A helical protein surface that mixes nonpolar side chains with acids and bases poses a double problem: a binder has to cover the hydrocarbon while leaving each charge either a partner or access to water. The target here, a TubC N-terminal docking domain-containing protein from Chloroflexota, presented such a surface to an antibody Fv. All structures and binding effects described here were computed, and none was measured.

Target sequence: MFTNNESKAILKLLISQGISLKLHNEIPVIYSKKKVDPELLRIAKKYREGIARILIDEKKSVYKKYKIAQNTEKKFYKIILEEKFNMKLQ

Starting Fv: VH: QVQLVQSGAEVKKPGASVKVSCKASGYTSTFNLYHWVRQAPGQGLEWMGRILVLLGDIKYAPRLQDRVTMTRDTSTSTVYMELSSLRSEDTAVYYCARTDLPSSKGGPPKDYWGQGTTVTVSS VL: DVVMTQSPLSLPVTLGQPASISCKSSQSLLSSGGVNWLNWFQQRPGQSPRRLIYKASNRASGVPDRFSGSGSGTDFTLKISRVEAEDVGVYYCMQSLYEYYTFGQGTRLEIK

In silico complex, binder last:
Amino acid sequence: MFTNNESKAILKLLISQGISLKLHNEIPVIYSKKKVDPELLRIAKKYREGIARILIDEKKSVYKKYKIAQNTEKKFYKIILEEKFNMKLQ
Amino acid sequence: QVQLVQSGAEVKKPGASVKVSCKASGYTSTFNLYHWVRQAPGQGLEWMGRILVLLGDIKYAPRLQDRVTMTRDTSTSTVYMELSSLRSEDTAVYYCARTDLPSSKGGPPKDYWGQGTTVTVSS
Amino acid sequence: DVVMTQSPLSLPVTLGQPASISCKSSQSLLSSGGVNWLNWFQQRPGQSPRRLIYKASNRASGVPDRFSGSGSGTDFTLKISRVEAEDVGVYYCMQSLYEYYTFGQGTRLEIK
């Protein structure tokens, strides 16, 4: 079990390498059109539980912001929740 | 400019251990992957393993996994390789190599190689 | 383990003539993303190794364009279009697709 700091560091590493991470049914899914280095894929798989915790917490935070946001800001959070977190929102 | 400097040559007896250091100077990236590669006299390259410095995540070559230990010291930007239960066939030049993946912009990987450390195992 | 087999192991070449080195892998190096994770390294006499080619066909920074890589799956080739004196050394293929990296045996290139 990795610490939140270790999981955040891995997530930042993956993002810096052009890897998109989405959350489908609380499972992190690697989404990238780029040709991903096999070492990065193995690291992502090994640390997936820590990554999932970080993404779930992000989803909760963004959803709270979405609920109180208005106008352009609300549309921004809605896109994130639907595309990154696979939510169905009205 | 990144430079890798390895510790000096060593002469060891069979059954002893050796610990080789590899110190980086210059720019430190967020992704530092260090490989250890050895080369017996007149022979080819053998990959021994690698360590991801950010997390201390390690993979050892299966043939060596029972005898090799890789560690790092973040405060000195140094990685170590220790080989135990030395045999005469462990006589080799030991190289460290660091690969820094490019940022999200892409491009070729950047490689840095140490100068090599000669380890001689003799009875 | 993934076995990398080079041929020839010794390659004498006349200065200015082309050279070709073969590398065969016991397992495919073509990833699901369509990339061949095959590398070529050069080791000049008395020096540390240097990467020449990554992803089967891409030259690393500072590598002259007389070096080229080709191939896919299990069969790969390094070519030098016109051998120069500084090209003397040993050339290794190396796979970086699988968890434990492996090198070929090396090909010693000599001028004569």

Residues are numbered sequentially along each chain, not by an antibody convention. Binder residues are marked heavy or light, and the rest belong to the target. Each trial made one replacement in the parent, the best design up to that point.

The first trial made heavy Ser104Leu, and according to the prediction the variant bound worse than the parent. In CDR-H3, the serine had formed a main-chain hydrogen bond with target Ser16 and another backbone hydrogen bond with Lys34. The variant could not be placed reliably, but a bulkier side chain may have disturbed the loop's close approach.

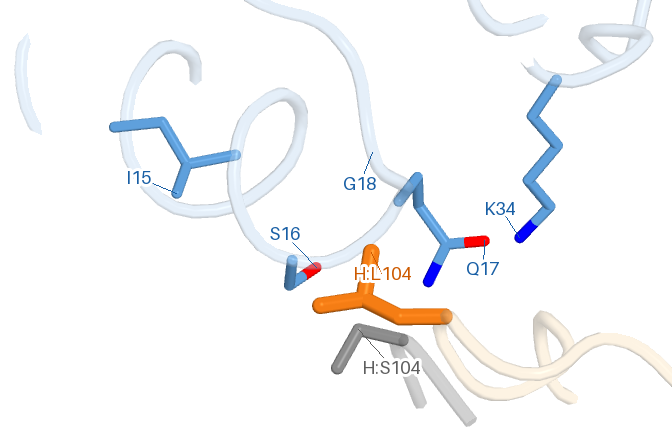
Heavy Ser104Leu near target Ser16, Gln17 and Lys34, with the old side chain gray, the new one orange and the target residues blue. Here and below, any dashes link polar atoms that lie close in one sampled model; the text follows the consensus of the predictions, so the two can differ.

The second trial introduced light Val35Tyr. Predicted affinity worsened. This CDR-L1 valine had rested against target Lys35, where a large aromatic ring was perhaps harder to accommodate, although the tyrosine's position remained uncertain.

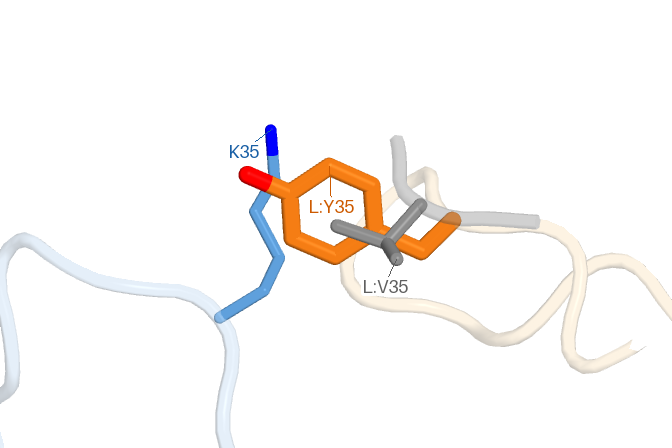
Light Val35Tyr beside target Lys35.

When light Glu99Gly was put into CDR-L3, computed affinity fell. The glutamate had lain against target Arg42. No dependable structure emerged for the variant, but glycine offers no side chain for that contact and may also have loosened the loop.

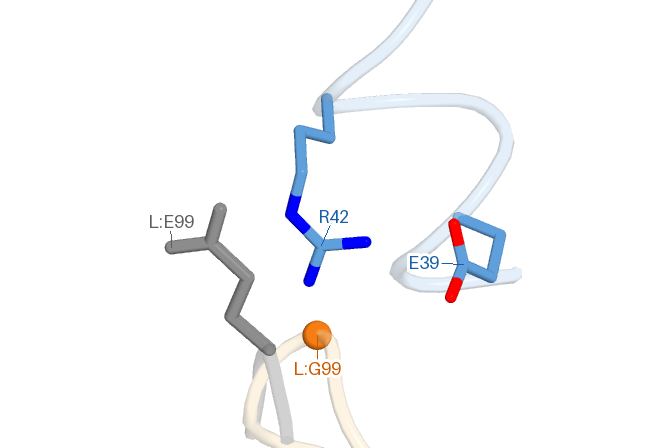
Light Glu99Gly with target Glu39 and Arg42.

For heavy Arg50Phe, modelled affinity showed a steep decline from the parent. The arginine, in CDR-H2, had formed a salt bridge with target Glu39. The variant's geometry was unresolved, but an uncharged ring cannot supply an ion pair, which probably accounted for much of the loss.

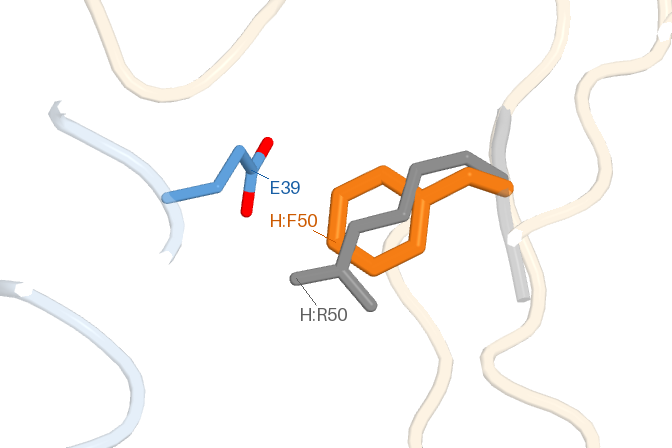
Heavy Arg50Phe near target Glu39, with the variant laid onto the parent's pose.

In the modelled complex, light Trp37Ile was an affinity-reducing replacement. The CDR-L1 tryptophan had spread across target Val36, Asp37 and Pro38, where a loop runs into a helix. Isoleucine presumably could not cover as much as the broad, flat indole, though its own contacts could not be established.

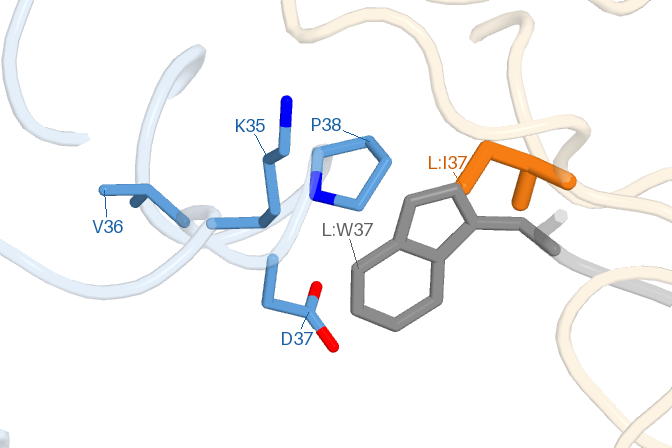
Light Trp37Ile alongside target Lys35, Val36, Asp37 and Pro38.

The light Glu99Met variant was predicted to bind less well than the parent. Methionine is long enough in principle to lie along target Arg42 as glutamate had, yet it gave no trustworthy binding geometry. Together with the glycine result, this suggested that glutamate's charge or polarity mattered beside the arginine.

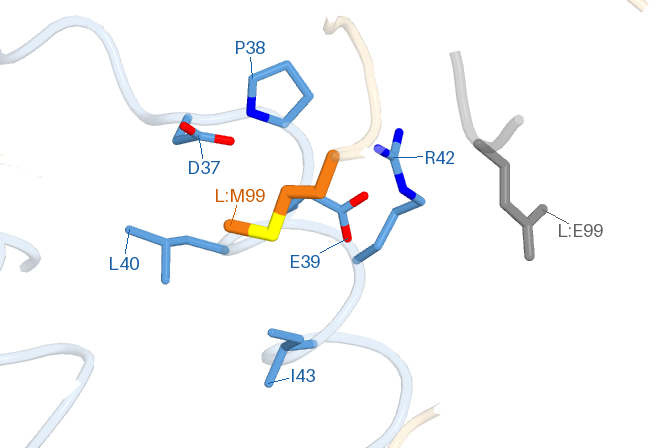
Light Glu99Met superimposed on the parent's pose, near target Pro38, Glu39 and Arg42.

The next replacement was light Tyr98Glu. Predicted affinity worsened sharply. This CDR-L3 tyrosine had only grazed target Arg42, and the variant's placement was uncertain, so the contacts did not explain a loss of this size.

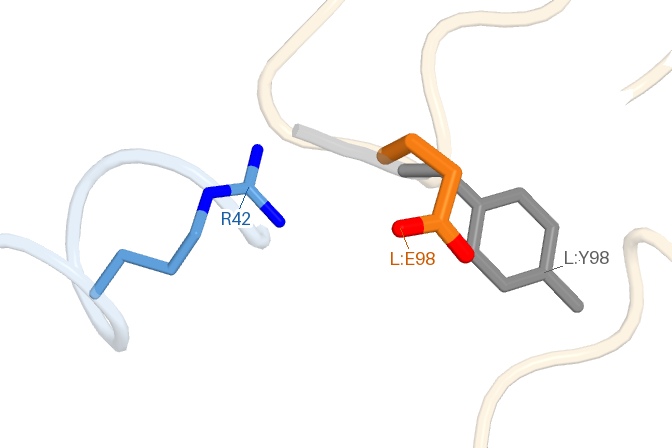
Light Tyr98Glu and target Arg42, with the variant laid onto the parent's pose.

With heavy Asp57Pro in the binder, expected affinity fell steeply. The CDR-H2 aspartate had made a salt bridge to target Lys46 and a hydrogen bond to Tyr47. A proline side chain can make neither, and its ring may also have strained the loop, although no reliable model was available to show this.

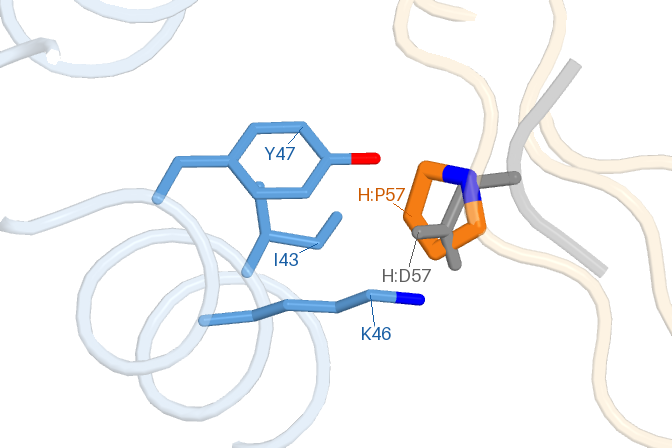
Heavy Asp57Pro overlaid on the parent's pose, with target Ile43, Lys46 and Tyr47.

For heavy Leu33Phe, computed affinity showed a large improvement over the parent. The CDR-H1 leucine had made no lasting contact with the target, whereas phenylalanine settled against Glu39, Leu40 and Ile43. The larger ring apparently reached across a gap to the nonpolar face of this helix.

Neighboring contacts changed as well. Heavy Leu54 gained packing against target Ile10, heavy Asp57 added packing against Tyr47, and heavy Leu55 exchanged Glu6 for Phe2. Heavy Phe31 lost contact with Leu40, and heavy Ser104 lost its hydrogen bond to Lys34. The variant replaced the starting design as the parent.

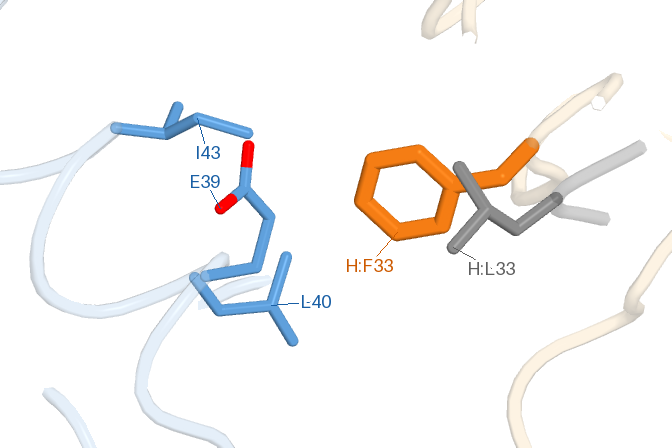
Heavy Leu33Phe with target Glu39, Leu40 and Ile43.

In this new parent, heavy Asp57Thr was predicted to be a strongly affinity-reducing replacement. The aspartate had sat close to the like charge of target Glu39 while pairing with Lys46 and both touching and hydrogen bonding to Tyr47. Threonine's arrangement was unclear, but any relief from repulsion seemed to be outweighed by loss of the salt bridge, which proline had also removed.

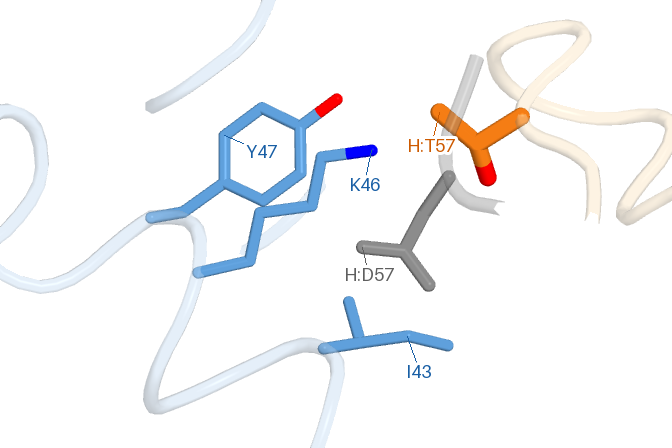
Heavy Asp57Thr near target Ile43, Lys46 and Tyr47.

According to the prediction, the heavy Arg50Ile variant bound far worse than the parent. Arginine had both pressed against target Glu39 and paired with its charge, while the isoleucine variant had no well-defined fit. An aromatic and an aliphatic replacement had now fared alike, pointing to a need for the positive charge.

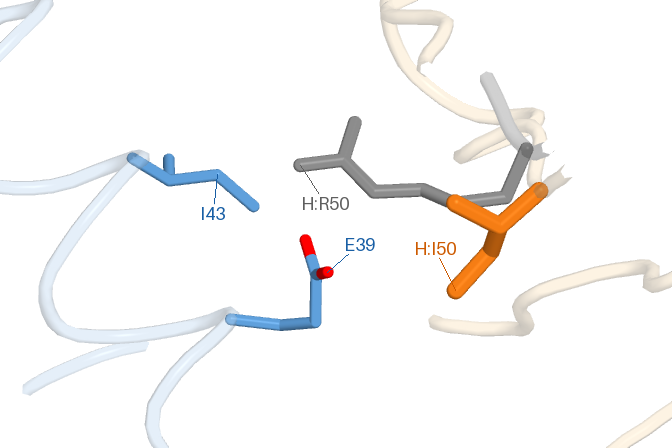
Heavy Arg50Ile beside target Glu39 and Ile43.

The twelfth trial introduced heavy Phe31Glu. Predicted affinity was maintained. At this CDR-H1 position, glutamate leaned on target Leu13 as phenylalanine had, although heavy Leu55 lost its contact with Phe2. The methylene groups of glutamate may have sufficed in place of a ring. The parent was kept.

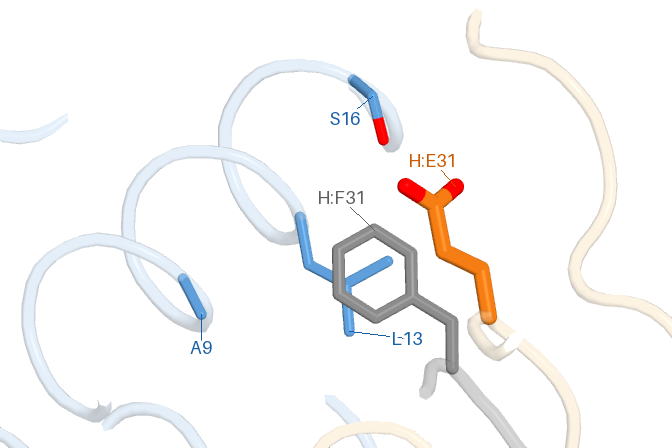
Heavy Phe31Glu with target Ala9, Leu13 and Ser16.

When light Tyr98Asp was put into the binder, computed affinity dropped sharply. Both residues made only glancing contact with target Arg42, but the binder shifted on the target. Since both acids were costly here, the tyrosine may have supported the shape of the binding loops, or extra negative charge may have been unwelcome. The direct contacts did not settle the question.

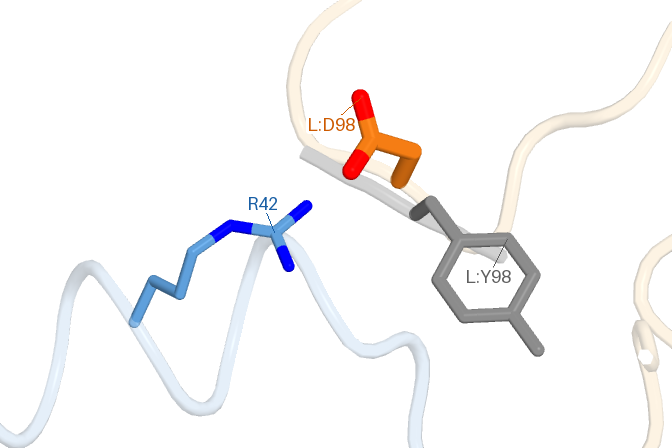
Light Tyr98Asp beside target Arg42.

For heavy Leu55Val, modelled affinity showed an improvement over the parent. The CDR-H2 leucine had touched target Phe2, Ile10 and Tyr47, whereas valine lay against Glu6 and Ile10. Elsewhere, heavy Leu52 exchanged Ile43 for Leu13, heavy Phe31 reached Ser16, and light Trp37 added Lys35. The shorter side chain may have let the loop seat better on the helix bearing Ile10 and Leu13. This replacement was carried forward with heavy Leu33Phe.

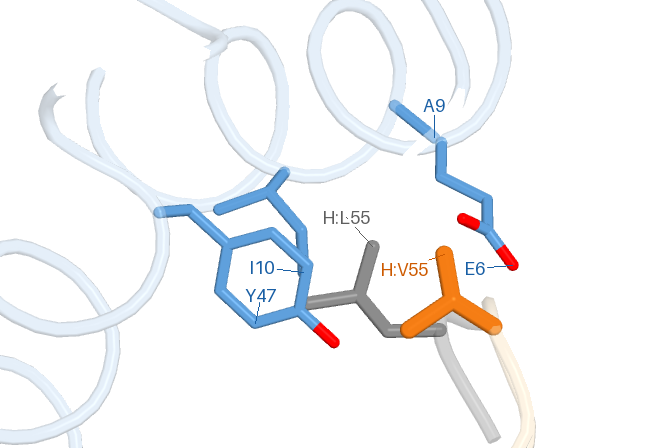
Heavy Leu55Val among target Glu6, Ala9, Ile10 and Tyr47, with the old binder laid onto the new pose.

In the modelled complex, heavy Phe31Asp was an affinity-neutral replacement. Aspartate kept the contact with target Leu13 but not that with Ser16, while heavy Leu101 gained Leu13 and light Trp37 lost Lys35. As with glutamate, the ring appeared dispensable, and the parent stayed as it was.

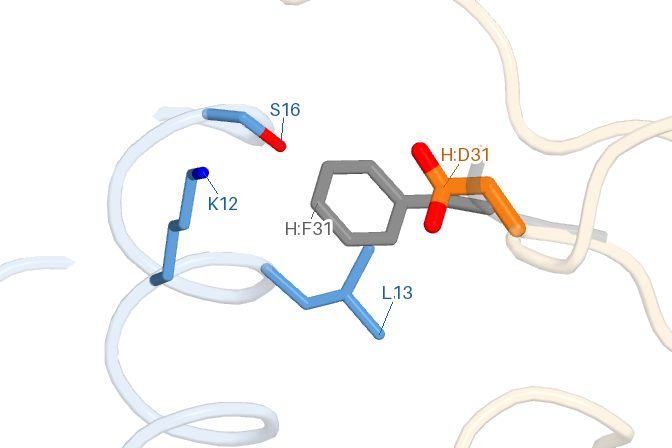
Heavy Phe31Asp near target Lys12, Leu13 and Ser16.

The heavy Ser103Lys variant was predicted to bind about as well as the parent. Serine and lysine alike merely brushed target Ser16 from CDR-H3, so the added length and charge probably lay in solvent. The replacement was not retained.

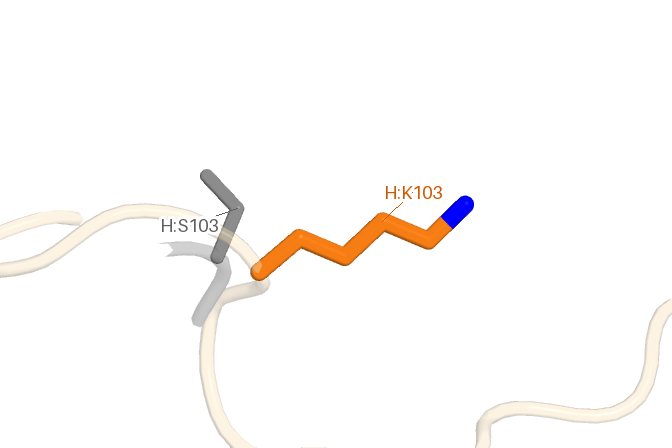
Heavy Ser103Lys, with no target residue close enough to be drawn.

The seventeenth trial introduced light Ser96Ala. Expected affinity held. Both residues made only marginal contact with target Pro38, suggesting that this CDR-L3 hydroxyl contributed little, and the parent was again kept.

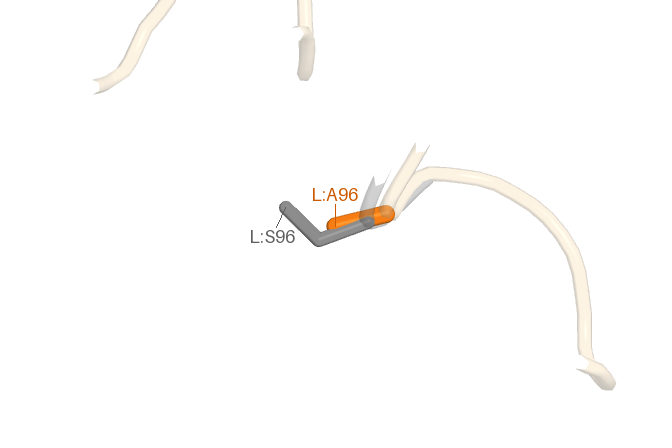
Light Ser96Ala, with no target residue near enough to appear.

The best design overall therefore carried heavy Leu33Phe and heavy Leu55Val. It was predicted to bind far better than the starting Fv, with moderate confidence in the modelled interface.

Final Fv: VH: QVQLVQSGAEVKKPGASVKVSCKASGYTSTFNFYHWVRQAPGQGLEWMGRILVLVGDIKYAPRLQDRVTMTRDTSTSTVYMELSSLRSEDTAVYYCARTDLPSSKGGPPKDYWGQGTTVTVSS VL: DVVMTQSPLSLPVTLGQPASISCKSSQSLLSSGGVNWLNWFQQRPGQSPRRLIYKASNRASGVPDRFSGSGSGTDFTLKISRVEAEDVGVYYCMQSLYEYYTFGQGTRLEIK

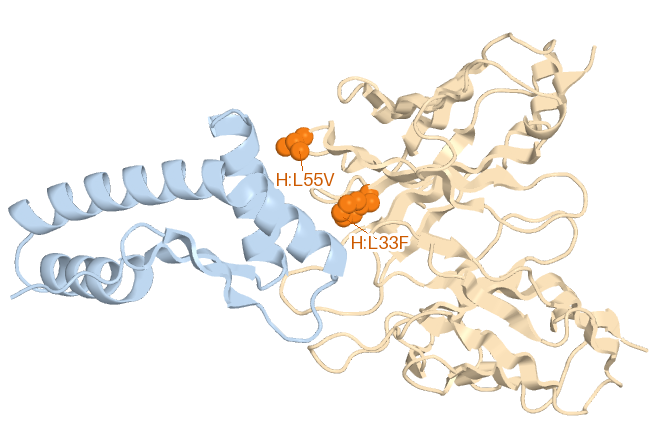
The whole final complex, with the target pale blue, the binder pale orange and the side chains changed by heavy Leu33Phe and heavy Leu55Val as orange spheres.

Taken together, the predictions favored closely fitted nonpolar packing flanked by matched charges. At heavy position 33 they preferred an aromatic ring that reached target Leu40 and Ile43, and at heavy position 55 a compact branched side chain against Glu6 and Ile10, with heavy Leu52 and Leu54 covering Leu13 nearby. They favored positive heavy Arg50 opposite Glu39, which heavy Lys59 also engaged, and negative heavy Asp57 opposite Lys46 and Tyr47. On the light chain, they preferred the small Val35 against target Lys35, the broad Trp37 across target Lys35 to Pro38, and the acidic Glu99 beside target Arg42.

Heavy positions 31 and 103 and light position 96 tolerated the replacements tried, whereas leucine at heavy position 104 was disfavored. The changes most to be avoided, by these predictions, were removing the charge at heavy position 50 or 57 and putting an acid in place of light Tyr98, even though that tyrosine made little direct contact with the target.